# Designing a minibinder for a BACON domain-containing protein

The target is a BACON domain-containing protein from Alphaproteobacteria.

Target sequence: MIAATVEVQFAYGSGGTSCKVWIQTTLDAGQTWLDIACFAFTTSSSTKVINISGLTPVTTAIVPTDGSMSDNTVQDGVLGSALRAKITTVGTYAGSTSLSVRASVR

Starting binder: PEVEIVVYVEERGGTYSFYYRVRLDDANQEYIVRFYFNPDSLRAFVEVRFRSEDRRRRFRIRRL

A model of the two together, with the target as the first chain:
């Protein structure tokens, strides 16, 4: 992958406390995954978008994390061979709360 | 606990697009949904884990 654009849509119903989505990539064919973005939601509907280029020069070495990037942050410049989304919730969401992930990669 | 997952994959001009939706409306307080997509092989996997158990679902996805 040389570029990725990711949209996360959070459709809030009721309940719950927080919902976080880490977008992750792999450099070792899925053996380990590192965070490249974190989307954070609480108790209102919203849509968030990020983009990442694997060609953006990174001048400070990145310490990889898995499910630990700060809320609503993006680490540009690193894309491996695959993407995944790690979704964690706190509290009990209800009222048909949903999370939609849409991505375009090249 | 029940998670609704709908997966779509589309290719246009060397760009791959995918979409999925997870319904969070269940009794679990914590769960992880993982979606793998490898554009070179057009393989995708969805893994769903619940706090008290590990359930995994995998798909092979077709070009649209």
């Amino acid at each position: 992958m040389i570029a990725a654009t990711v949209e996360v849509q959070f459709a809030y119903g009721s309940g719950g406390t927080s919902c976080k989505v880490w977008i992750q990539t792999t450099l070792d064919a899925g053996q380990t995954w590192l965070d490249i973005a974190c989307f954070a939601f609480t108790t209102s509907s919203s849509t968030k978008v990020i983009n990442i280029s694997g060609l953006t020069p990174v001048t400070t070495a990145i310490v990889p994390t898995d499910g630990s990037m700060s809320d609503n942050t993006v680490q540009d410049g690193v894309l491996g061979s695959a993407l995944r989304a790690k979704i964690t919730t706190v509290g009990t969401y209800a009222g048909s709360t949903s999370l939609s992930v849409r991505a375009s990669v090249r | 606990p029940e998670v609704e997952i709908v997966v779509y994959v589309e290719e246009r001009g060397g760009t791959y697009s995918f979409y999925y939706r997870v319904r969070l409306d269940d009794a679990n307080q914590e769960y992880i949904v993982r979606f793998y997509f490898n554009p070179d092989s057009l393989r995708a996997f969805v893994e769903v884990r619940f706090r008290s158990e590990d359930r995994r679902r995998r798909f092979r996805i077709r070009r649209l």

All structures and binding outcomes here are predictions, with no affinity measurements behind them.

## The binder's second and third strands

The first mutant changes S to L at position 17, F to L at 18 and Q to G at 29. By the model, it is more likely to bind, and it becomes the incumbent, the design to beat. The starting binder has no dependable placement. Now L17 rests against target S104, while the backbones of L18 and G29 hydrogen-bond to target A103 and T89. The mutations share the credit.

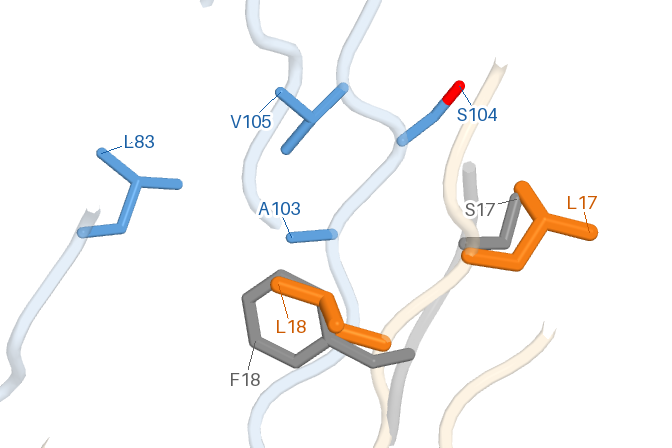
F to L at 18 and S to L at 17 beside target L83, A103, S104 and V105, with old side chains gray, new ones orange and target residues blue. Dashes in these pictures mark polar contacts in a single prediction; the text goes by what most predictions agree on, which may be fewer bonds.

Changing Y to R at position 20 and E to K at 30 is expected to hurt badly, leaving no trustworthy pose. In the incumbent, Y20 lies against target V101 and E30 forms a salt bridge with target K86. The mutant plausibly puts charge on a nonpolar patch and turns an attraction into repulsion.

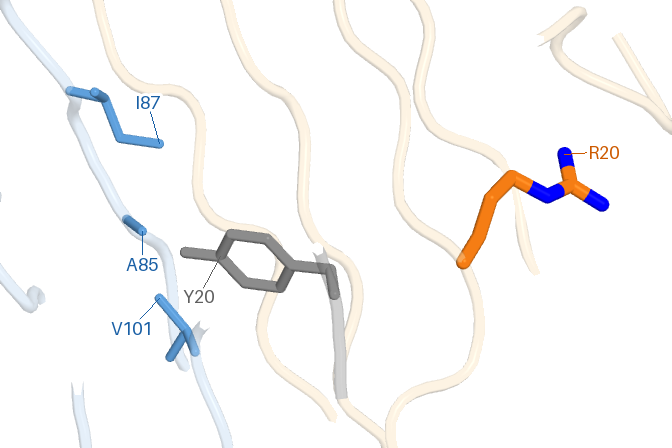
Y to R at 20, overlaid on the earlier pose, with target A85, I87 and V101.

With R to D at position 21 and F to M at 35, binding is predicted to be less likely. The model cannot place this mutant. The incumbent's R21 touches target S98, and F35 pairs its backbone with target L83. Either the shorter reach of D or the loss of the ring could matter.

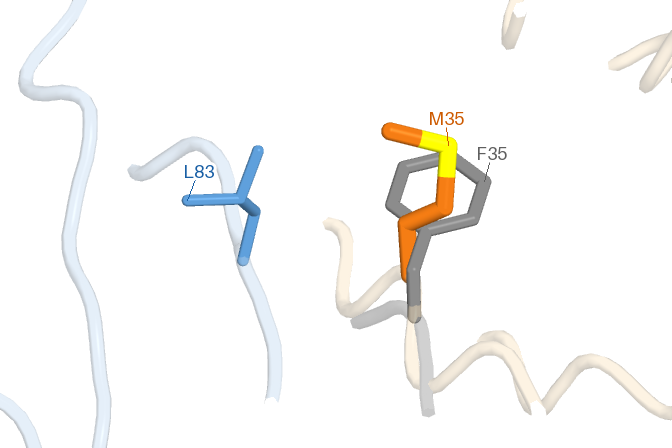
F to M at 35 beside target L83.

The next mutant carries Y to E at position 20, D to E at 26, N to Q at 28 and V to T at 33. It is far less likely to bind, by the model, and has no settled pose. The incumbent's Y20, D26 and V33 make backbone bonds to target V101, Y93 and A85, while N28 makes little contact. Both charged replacements for Y20 accompany large setbacks, suggesting a need for nonpolar bulk there.

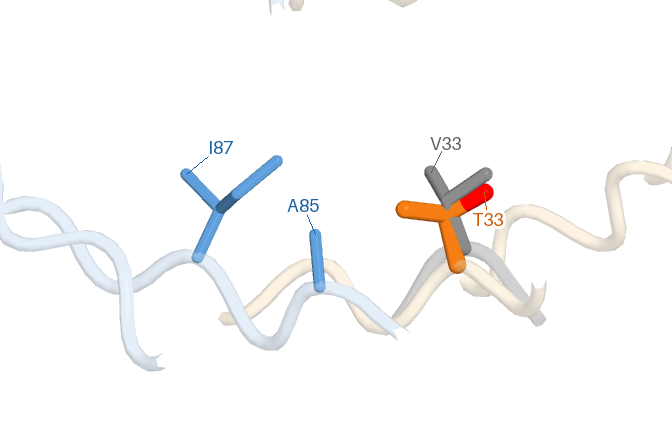
V to T at 33 near target A85 and I87.

Y to G at position 19, R to H at 21 and Y to A at 36 are together expected to hurt. Placement again becomes uncertain. Besides altering the contact with target S98, they remove rings that cover target S100 and R102 (Y19) and target W33 and A82 (Y36). Glycine may also loosen the strand.

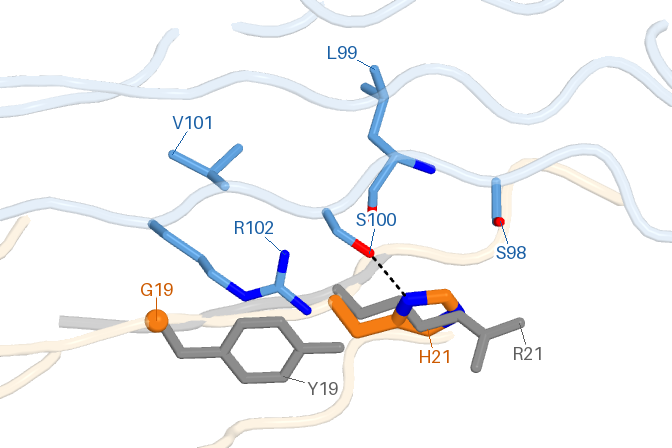
R to H at 21 and Y to G at 19, with target S98 through R102.

Predicted binding becomes much less likely with L to V at position 17, L to Y at 18, G to Q at 29 and E to M at 30. No reliable complex emerges. This mutant replaces the residues that meet target S104, A103 and T89 and gives up the salt bridge to target K86, so no single cause stands out.

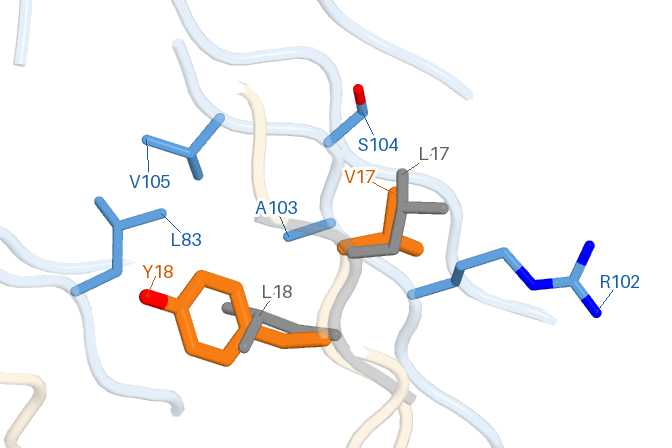
L to Y at 18 and L to V at 17, with target L83 and R102 through V105.

## The strand ends and exposed side chains

T to S at position 15 with P to R at 39 leaves the predicted chance of binding about level, so the incumbent stays. S15, like T15, only grazes target S104 through R106. R39 gains contact with target R106, but binder R23 loses a hydrogen bond to target S96, perhaps an even trade.

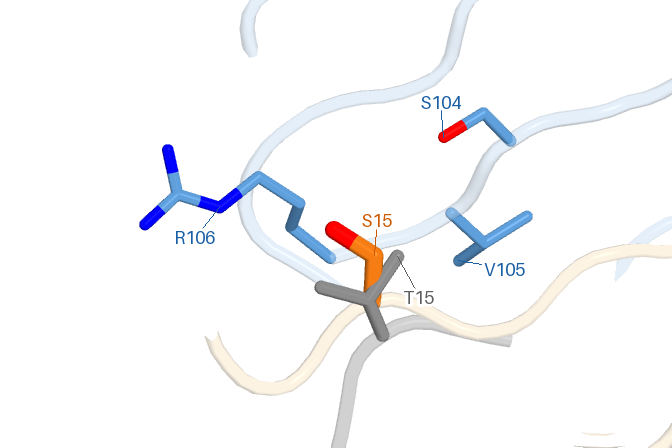
T to S at 15 near target S104, V105 and R106.

The model finds binding less likely after R to F at position 21 and V to L at 22, and offers no firm pose. The incumbent's R21 meets polar target S98, and V22 pairs with the backbone of target L99. F offers no side-chain hydrogen bond, and L favors strands less than V does; either might contribute.

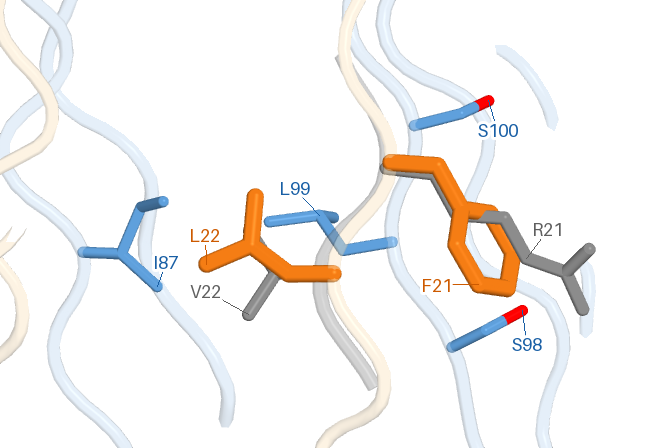
V to L at 22 and R to F at 21, with target I87, S98, L99 and S100.

Another mutant combines R to H at position 21, N to K at 28, Y to L at 31 and R to T at 34. These mutations are expected to help and are carried forward. T34 touches target W33 and R84 without the like-charge clash between binder R34 and target R84, a plausible source of the gain. H21 hydrogen-bonds to target S100 and the L99 backbone, so histidine alone probably does not explain the earlier setback. L31 retains the contacts with target I87, and K28 has no steady partner.

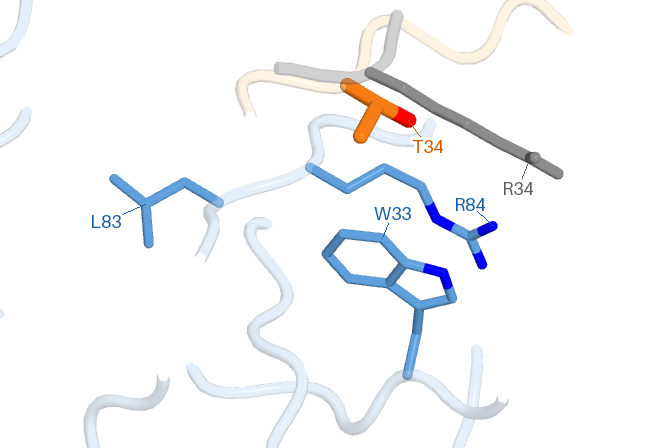
R to T at 34 beside target W33, L83 and R84.

L to F at position 18, D to A at 26 and I to T at 32 neither help nor hurt appreciably in the prediction, and are not kept. F18 adds packing against target A103 and V105. A26 preserves the backbone bond to target Y93, and T32 still touches target R84 and K86. These positions appear to allow some variety.

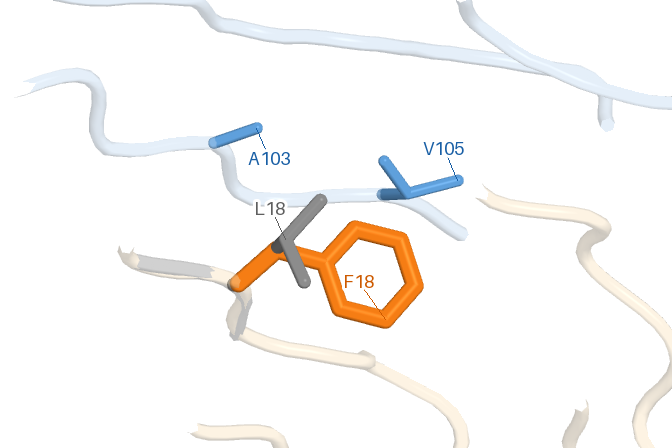
L to F at 18 beside target A103 and V105.

A mutant with L to I at position 18, V to S at 22 and F to M at 35 is less likely to bind, by the model. Its backbone pairing survives, and I18 and M35 even add packing on target A103 and L83. However, binder H21 loses its bond to target L99, and binder L24 leaves target T89. Serine's weaker strand preference may contribute, though M35 also appears in an earlier setback.

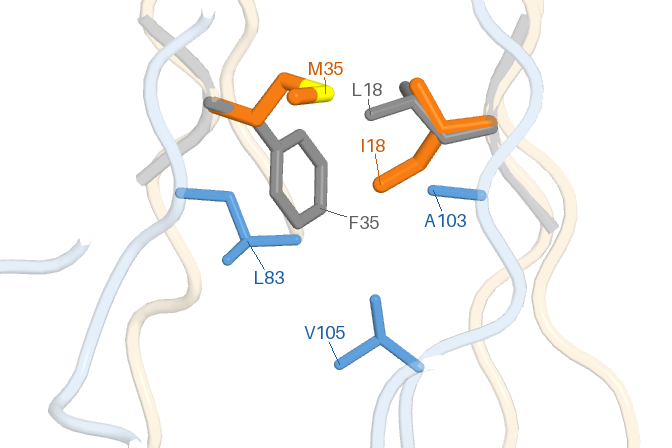
L to I at 18 and F to M at 35, with target L83, A103 and V105.

## The loops around the second strand

G to D at position 13, T to S at 15 and A to M at 27 raise the modelled likelihood of binding, giving a new incumbent. The longer M27 reaches target T89, which A27 only brushes, and binder Y20 gains contact with target A85 and I87. D13 and S15 hardly touch target R106. Closer packing may explain the gain, although no mutation is isolated.

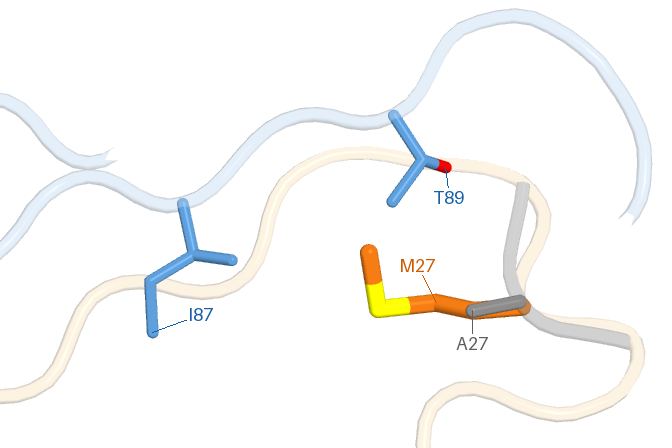
A to M at 27 near target I87 and T89.

A large setback is predicted for R to Q at position 23, D to A at 25, D to N at 26 and L to F at 31. The mutant has no convincing pose. In the incumbent, D25 hydrogen-bonds to the backbone of target G95, S96 and T97, which alanine's side chain cannot do. That loss is a likely cause, though F31 might also crowd target I87.

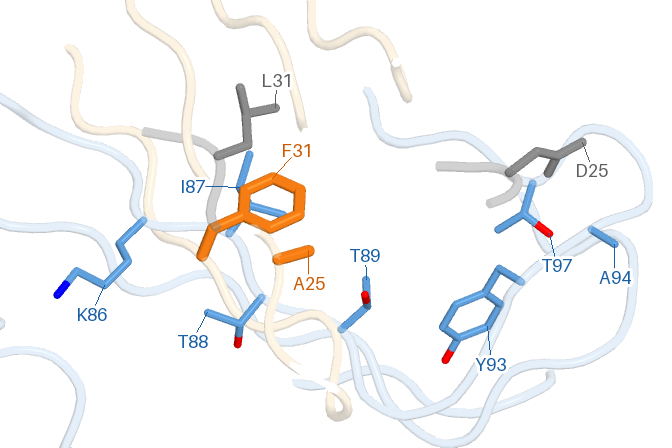
D to A at 25 and L to F at 31, overlaid on the earlier pose, with target K86 through T89, Y93, A94 and T97.

R to D at position 23 with F to L at 59 makes binding far more likely, by the model, and this mutant takes over. D23, like R23, scarcely meets target T97, and position 59 has no steady contact. Elsewhere, binder L18 and K28 gain target V105 and T92, while Y20 loses target A85 and I87 and D25 loses its bond to target G95. These shifts do not explain so large a gain.

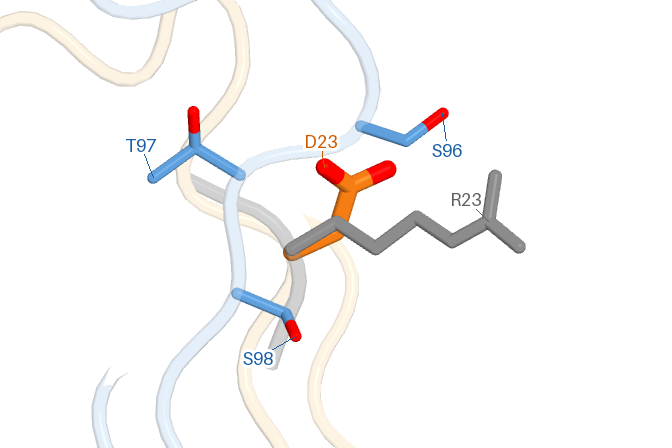
R to D at 23 near target S96, T97 and S98.

## Positions outside the interface

V to P at position 3 and E to V at 53 are expected to hurt. Neither position contacts the target steadily, before or after. Proline may disturb the binder's first strand. Binder L24 loses contact with target C19, and M27 trades packing on target I87 and T89 for a backbone bond to T89.

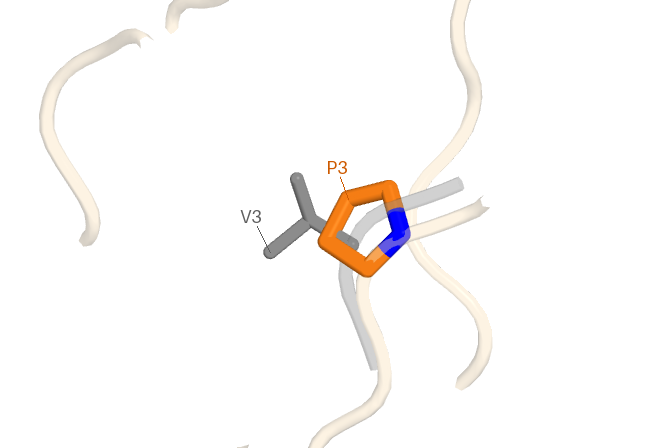
V to P at 3, with no target residue close enough to draw.

D to R at position 40 and R to Q at 57 are expected to help, and both are kept. Neither position has a steady target partner. M27 makes the same trade as in the previous mutant, and binder R51 approaches the like-charged target K86, so the contacts leave this gain unexplained.

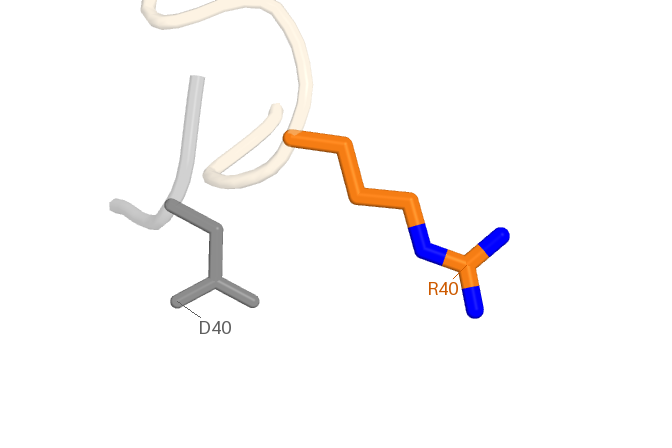
D to R at 40, with the old binder overlaid on the new pose and no target residue close enough to draw.

## What the target wants

That mutant is the best design overall, with a confidently modelled interface and a far higher predicted likelihood of binding than the start.

Final binder: PEVEIVVYVEERDGSYLLYYHVDLDDMKGELIVTFYFNPRSLRAFVEVRFRSEDRRQRLRIRRL

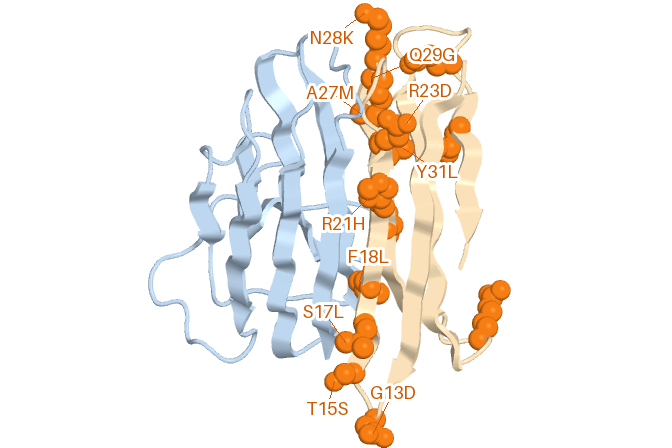
The final complex, with the target pale blue, the binder pale orange and side chains that differ from the start as orange spheres.

The predictions favor a binder that pairs backbones with two target strands. Binder positions 16, 18, 20, 22 and 24 run along target V105 to T97, while 31, 33 and 35 follow target I87 to L83. Nonpolar or aromatic side chains suit these positions: L or F at 18, Y at 20, V at 22 and 33, L at 24 and 31, and F at 35.

Around them, the model favors Y19 against target R102, H21 bonding to target S100, D25 holding the target backbone at S96 and T97, E30 opposite target K86, and a neutral T34 beside target R84. D23 and L59 together bring a large predicted gain despite little direct contact.

The predictions argue against charge at 20, losing the acid at 25 or 30, positive charge at 34, and glycine or proline at strand positions 19 and 3. Because every mutant combines mutations, these single-position preferences remain inferences.